Nanobody substitutions at the interface with a Burkholderiaceae plasmid stabilization protein

An arginine projects from a helix of the target, a plasmid stabilization protein from Burkholderiaceae, at the edge of a hydrophobic patch. The site also includes an acidic helix face and the N-terminal strand. All structures and binding outcomes below are computed predictions, not measurements.

Target sequence: MIVRLSDLAIAELEAIADYIARDNPRRVMTFVREIRDKCVSLAEMPFAFPLVPRFERHGVRHRVYGNYQIFYRIVGDPPTQIDVLHVLHGARDYAAVLF

Starting nanobody: QVQLVESGGGLVQAGGSLRLSCAVSGRTLFIHQMGWFRQAPGKEREFVAGILASNGSTYVADSAKGRFTISRDNAKNSVYLQMDSLKPEDTALYYCAASTNIGRPVSVSSSNYQYWGQGTQVTVSS

Computed backbone of the complex, before any changes:
Amino acid sequence: MIVRLSDLAIAELEAIADYIARDNPRRVMTFVREIRDKCVSLAEMPFAFPLVPRFERHGVRHRVYGNYQIFYRIVGDPPTQIDVLHVLHGARDYAAVLF
Amino acid sequence: QVQLVESGGGLVQAGGSLRLSCAVSGRTLFIHQMGWFRQAPGKEREFVAGILASNGSTYVADSAKGRFTISRDNAKNSVYLQMDSLKPEDTALYYCAASTNIGRPVSVSSSNYQYWGQGTQVTVSS
Repeated sequence: MIVRLSDLAIAELEAIADYIARDNPRRVMTFVREIRDKCVSLAEMPFAFPLVPRFERHGVRHRVYGNYQIFYRIVGDPPTQIDVLHVLHGARDYAAVLF
Repeated sequence: QVQLVESGGGLVQAGGSLRLSCAVSGRTLFIHQMGWFRQAPGKEREFVAGILASNGSTYVADSAKGRFTISRDNAKNSVYLQMDSLKPEDTALYYCAASTNIGRPVSVSSSNYQYWGQGTQVTVSS
């Protein structure tokens, strides 16, 4: 099963990496590895994390990772792909971003 | 964004060898797969070989297995395709491609690659 990073998710991840690099450039590569590992585990357990409240019809799920949330959707029945839609800071109002 | 520039193509006699290079630049942190594709005139673009960034695992298409080797040099941000025992049917425009998709095995579908080079021509004479 593959994990597809959307263009928006890649831009958000790059912005996070740039923010990390300002204070701790050595942590950028560990951040990239950690995100990759979280994405691999989504493919292994696609239904393990809850649907986003008020957006259940869209099939969007979220997983907490540190101070961030990984928003994703499962493609196919049975599942064939994970689409990572956004990676946002946990305090952000994701309702405006998801739609 | 990500830029890919192929080099190393040319004219070679059957049985010969070529080494293609792909220089990778730009924002590459989330590139997880690299691959080589080729397209002969009048044919669809086809997968040749690919490599995972995470662990260096490779996959080579059956038509090239045992003859072609993909490799990566992280220090030079480059991916290579060593082509040995070349045949006239290897004649094609060879493209380097990169993907932000995560997973195993290497993707063989061109639709899973977001970034493409301009291609380098390989011509194998009989």

Numbering is sequential along each chain, without an antibody scheme. Residues belong to the nanobody unless marked as the target's. Each design is built on and compared with the working design, the best one so far.

Design 1. The R27→A variant is predicted to bind the target less well. In CDR1, R27 forms salt bridges with target E14 and D18. Alanine still touches target E14 but cannot pair with either acid, which probably explains the loss.

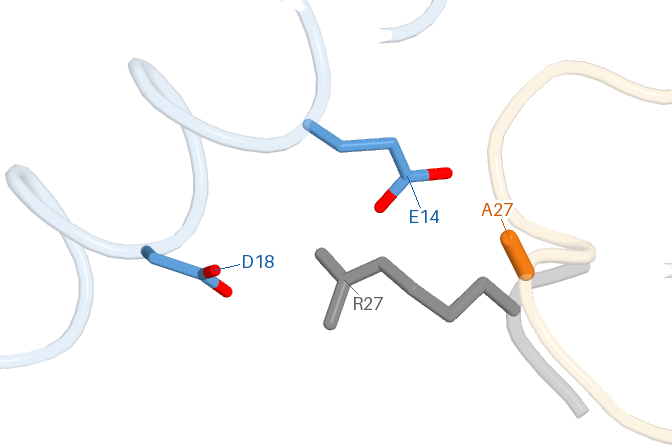
R27→A beside target E14 and D18, with the old side chain gray, the new one orange and target residues blue. These views use one predicted model apiece and draw its polar contacts as dashes; some don't hold up in repeat predictions, and the text doesn't count them.

Design 2. When F30→V/I102→L/G103→H is introduced, predicted binding is greatly weakened. Beforehand, F30 in CDR1 lies against target L13, E14 and V32. In CDR3, I102 makes a backbone hydrogen bond with target V3 and contacts target L5, R36 and C39, while G103 grazes target M1. The variant cannot be placed reliably, so its contacts are unknown and no substitution can be singled out.

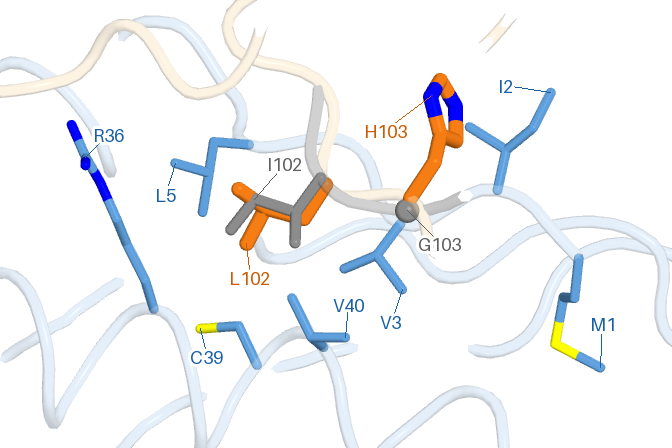
I102→L and G103→H near target M1, V3, L5, R36 and C39.

Design 3. Relative to the working design, N101→T/S109→R gives a better predicted binder. CDR3 position 101 shifts its contact from target R4 to target I2, and F30 gains contact with target F31. Position 109 makes no consistent contact as either residue. Threonine's branched side chain may suit the strand, but the substitutions are not tested separately. Both are carried forward.

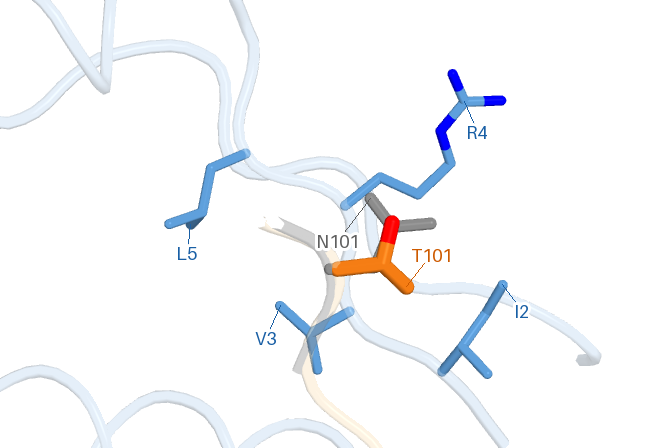
N101→T alongside target I2, V3, R4 and L5.

Design 4. With G103→S, modelled binding is enhanced. Glycine only brushes target M1, whereas serine rests against target I2, and neighboring I102 picks up contact with target L5. A small side chain plausibly adds surface and steadies the loop beside the strand. S103 joins the working design.

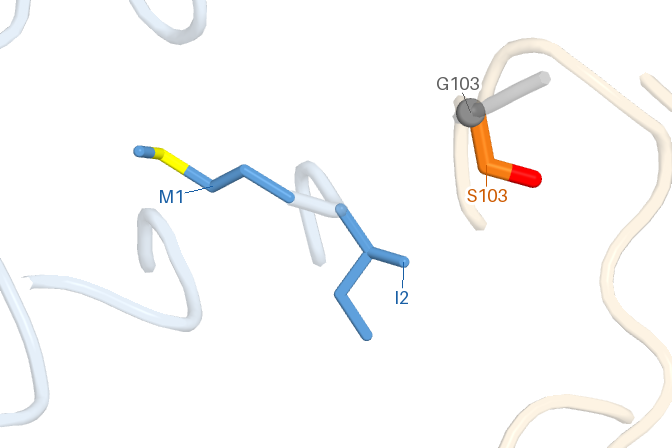
G103→S beside target M1 and I2.

Design 5. The H32→Q/S54→G/T100→E variant is predicted to bind much less well. Q32 in CDR1 preserves histidine's hydrogen bond and contact with target R36, but G54 in CDR2 nearly loses serine's contact with that arginine. E100 in CDR3 still meets target I10, now placing a charge against a hydrophobic side chain, and I102 loses target L5. Any of these changes could contribute.

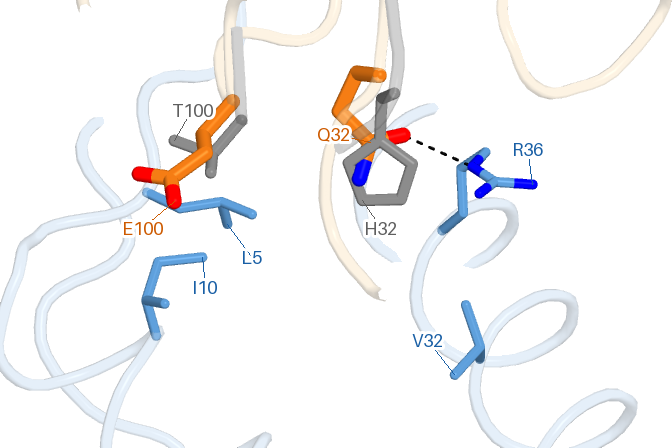
T100→E and H32→Q near target L5, I10, V32 and R36.

Design 6. Introducing T100→R weakens predicted binding. Arginine keeps threonine's contact with target I10 and adds a salt bridge to target D7 and a hydrogen bond to the backbone of target L5. These gains do not explain the outcome. The cost of confining a long, charged side chain may outweigh them.

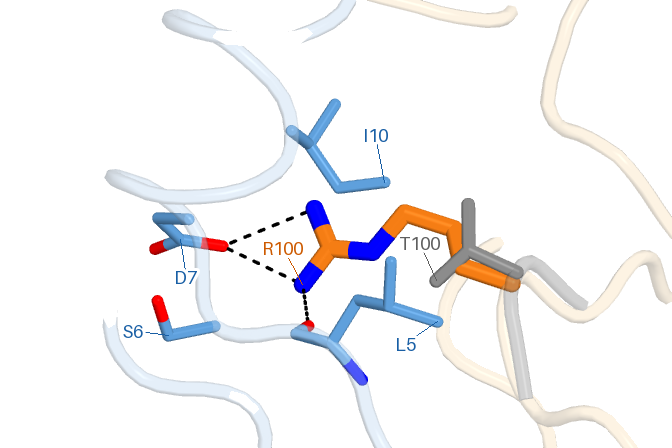
T100→R among target L5, S6, D7 and I10.

Design 7. L29→I/T100→I/N112→F makes the nanobody a far poorer predicted binder. In the working design, L29 in CDR1 covers target V28 and V32, T100 meets target I10, and N112 in CDR3 hydrogen bonds to target R4. Phenylalanine cannot make that bond, but without a dependable model of the complex the cause remains open.

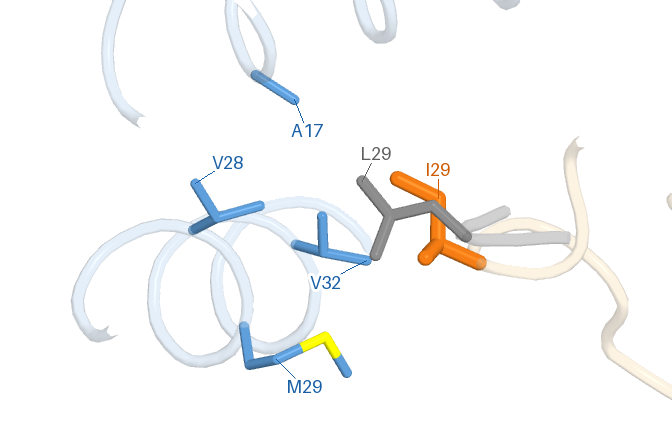
L29→I near target A17, V28, M29 and V32.

Design 8. In the presence of R27→E, computed binding is diminished. Glutamate still contacts target E14, but the salt bridges to target E14 and D18 give way to neighboring negative charges. Together with the alanine result, this suggests that the acidic face favors a positive partner.

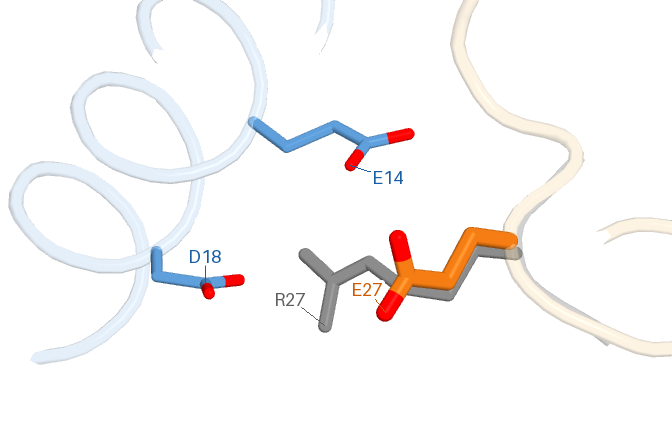
R27→E facing target E14 and D18.

Design 9. The H32→N/A53→T/T101→V variant is predicted to bind better. N32 retains the hydrogen bond to target R36 without histidine's broader contact, and T53 in CDR2 just reaches that arginine, which alanine does not. V101 keeps the contact with target I2, where a methyl in place of a hydroxyl may be a better hydrophobic match. I102 loses target L5, so that contact seems dispensable. All three substitutions are retained, with their individual effects unresolved.

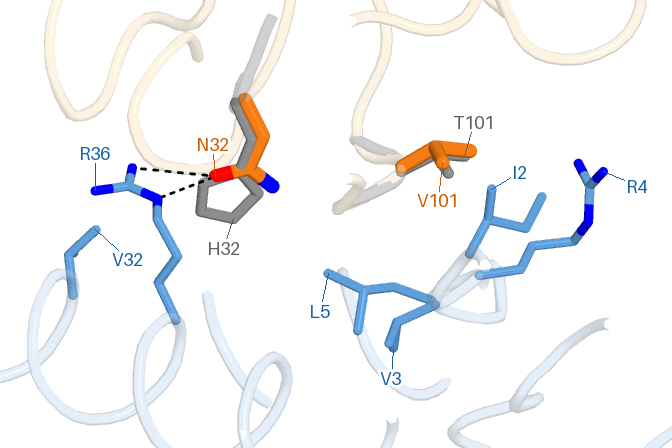
T101→V and H32→N near target I2, R4, V32 and R36.

Design 10. When R27→H/F30→Y is introduced, predicted binding is weakened. R27 in the working design contacts target E14 and forms a salt bridge with target D18; histidine loses the bridge and scarcely reaches the glutamate. Y30 keeps phenylalanine's contacts and adds a hydrogen bond to the backbone of target L13. The lost charge is the likelier cause, although tyrosine is not tested alone.

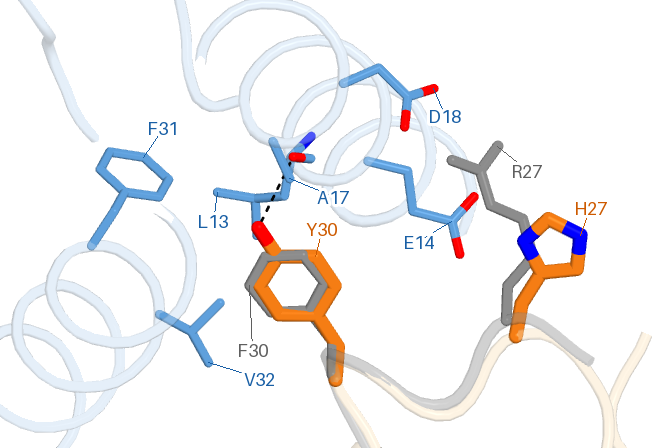
F30→Y and R27→H near target L13, E14, D18 and V32.

Design 11. Relative to the working design, V101→L/I102→V/N112→W gives a much poorer predicted binder. L101 extends from target I2 to target R4, and W112 trades the hydrogen bond to target R4 for contact with target I2. V102 keeps its backbone bond and target C39 but loses target R36. In CDR1, R27 gains a hydrogen bond to the backbone of target E14, while L29 loses a contact with target M29. Shortening residue 102 and crowding the strand are both plausible causes.

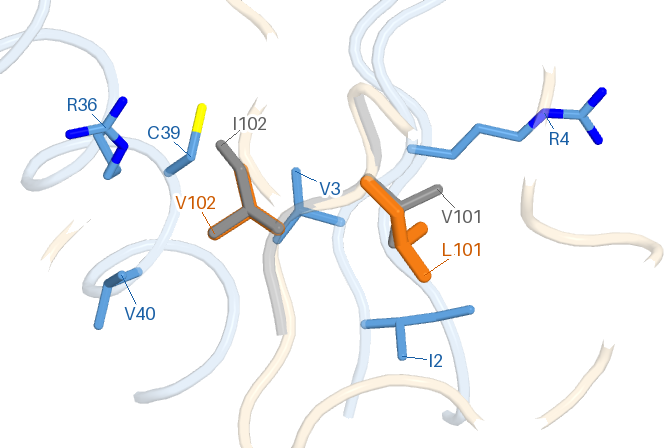
I102→V and V101→L near target I2, V3, R4, R36 and C39.

Design 12. With N112→D, modelled binding is essentially unaffected. Aspartate forms no salt bridge with target R4, loses asparagine's hydrogen bond to it and only skims target I2. That bond therefore seems to contribute little. The working design keeps N112.

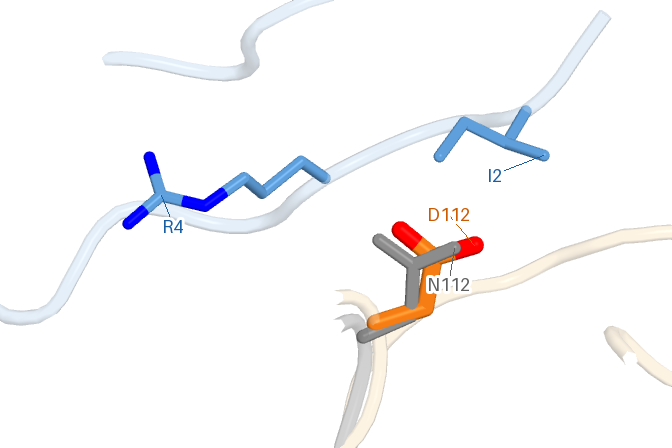
N112→D near target I2 and R4.

Design 13. The L29→N/F30→Y/S103→L variant is predicted to bind far less well. It puts a polar amide where L29 covers target V28, M29 and V32, adds a hydroxyl to the ring beside target L13, and enlarges the residue next to target I2. Each could be unfavorable, but the modelled placement is too uncertain to distinguish them.

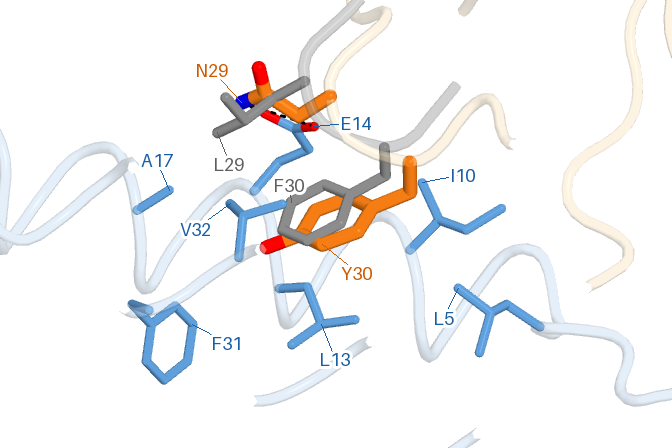
F30→Y and L29→N near target L13, E14, A17 and V32.

Design 14. Introducing L29→I/N32→Y/V101→P sharply weakens predicted binding. Isoleucine changes the branching at the hydrophobic patch, tyrosine replaces the small hydrogen-bonding partner of target R36, and proline constrains the backbone beside target I2. No trustworthy complex emerges. L29→I also occurs in design 7, but is never isolated.

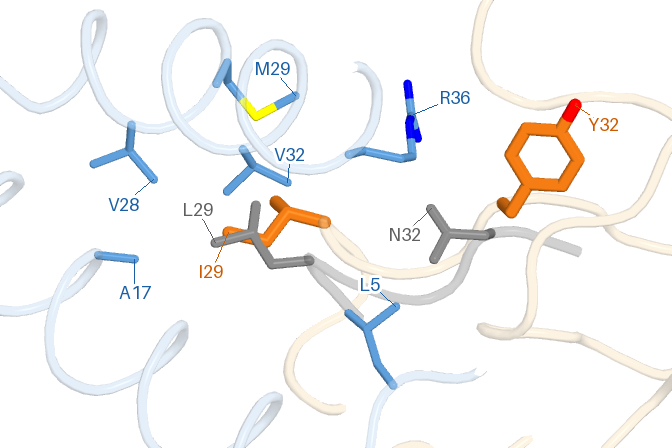
L29→I and N32→Y near target V28, M29, V32 and R36.

Design 15. L29→F makes the nanobody a poorer predicted binder. The ring retains leucine's contacts with target V28, M29 and V32 and also reaches target A17, while R27 gains a hydrogen bond to the backbone of target E14. The contacts do not account for the decline; leucine's shape may simply fit better.

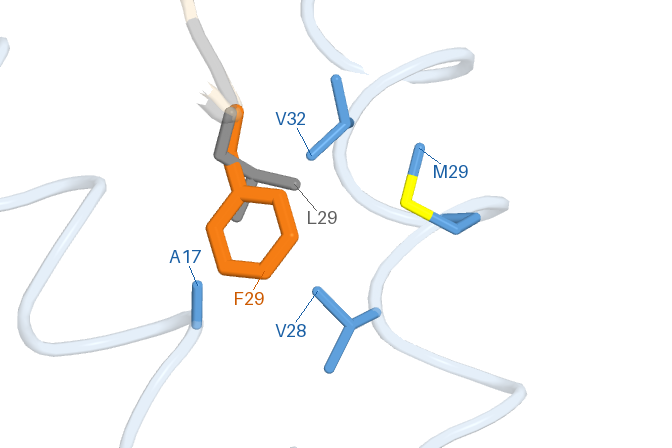
L29→F against target A17, V28, M29 and V32.

Design 16. In the presence of L29→F/I102→V, computed binding is greatly diminished. F29 touches the same residues as in design 15, so the larger loss points to I102→V. Valine keeps the backbone bond to target V3 and contact with target C39, but exchanges target R36 for target V40. Isoleucine's extra carbon appears useful for reaching the arginine.

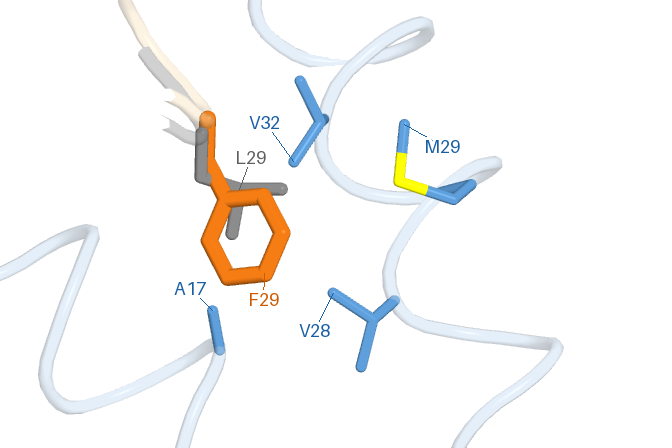
L29→F, from the double substitution, beside target A17, V28, M29 and V32.

Design 17. The F30→W variant is predicted to bind about as well as the working design. Tryptophan keeps target L13 and V32, gives up target E14 and reaches target F31 and I35, while I102 regains target L5. The pocket seems to accommodate a larger ring without net benefit, and F30 stays.

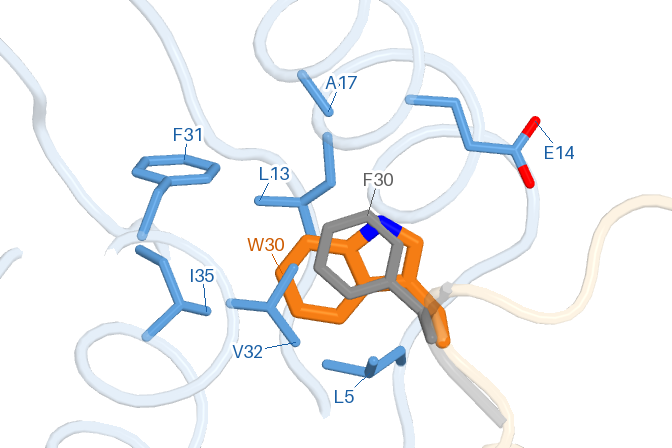
F30→W among target L13, E14, F31, V32 and I35.

Design 18. When R27→Y/L29→V is introduced, predicted binding falls steeply. Y27 replaces the salt bridge with hydrogen bonds to target D18 and the backbone of target E14. The shorter V29 keeps target V32 but loses target V28 and M29, while F30 gains target A17. Lost charge and reduced hydrophobic coverage may both matter.

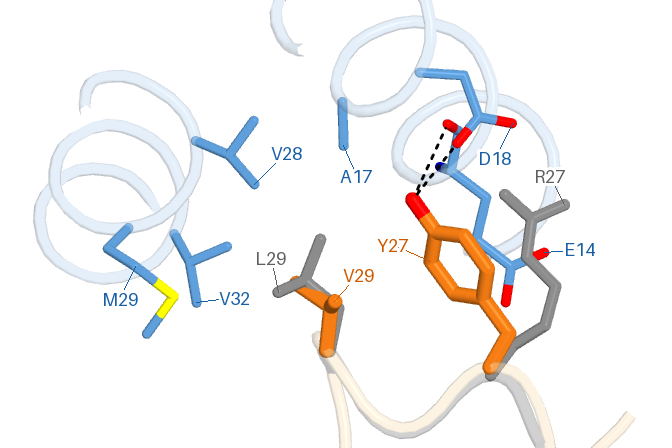
L29→V and R27→Y near target E14, D18, V28, M29 and V32.

Design 19. Relative to the working design, I102→F/Q114→E gives a far poorer predicted binder. F102 retains the backbone bond but leaves target R36 and C39 for target V40. At the end of CDR3, E114 loses glutamine's marginal contact with target R4. V101 gains that arginine, but L29 loses target V28 and S54 loses target R36. These scattered changes suggest that the ring shifts the nanobody, although its effect is not isolated.

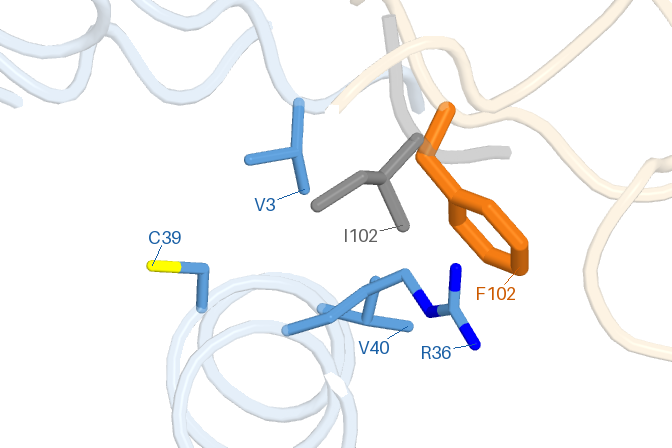
I102→F near target V3, R36, C39 and V40.

The best design overall is design 9, which carries H32→N/A53→T/N101→V/G103→S/S109→R relative to the start. It is predicted to bind far better than the starting nanobody, and its interface is modelled with confidence.

Final nanobody: QVQLVESGGGLVQAGGSLRLSCAVSGRTLFINQMGWFRQAPGKEREFVAGILTSNGSTYVADSAKGRFTISRDNAKNSVYLQMDSLKPEDTALYYCAASTVISRPVSVRSSNYQYWGQGTQVTVSS

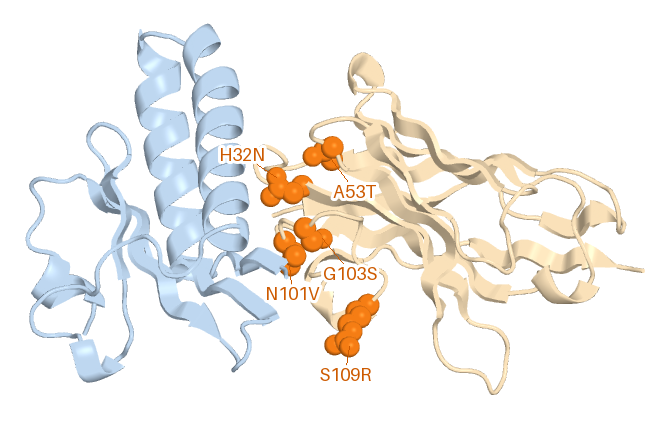
The final complex, with the target pale blue, the nanobody pale orange and side chains that differ from the start as orange spheres.

In CDR1, the predictions favor a positive charge at position 27, facing target E14 and D18, and leucine at 29, covering target V28, M29 and V32. Position 30 suits an aromatic ring against target L13 and V32, with phenylalanine and tryptophan about equal. Around target R36, the favored design has compact polar residues, with N32 supplying a hydrogen bond and S54 a contact.

In CDR3, the predictions favor isoleucine at 102, whose backbone pairs with target V3 while its side chain meets target R36 and C39. Modest side chains serve on either side: threonine at 100 against target I10, and valine at 101 and serine at 103 against target I2. Position 112 accepts asparagine or aspartate.

The predictions argue against removing or reversing the charge at 27, placing arginine at 100, or changing the size of residues 29 and 102, although some of that evidence comes from combined substitutions. Additional contacts alone do not reliably improve predicted binding to this target.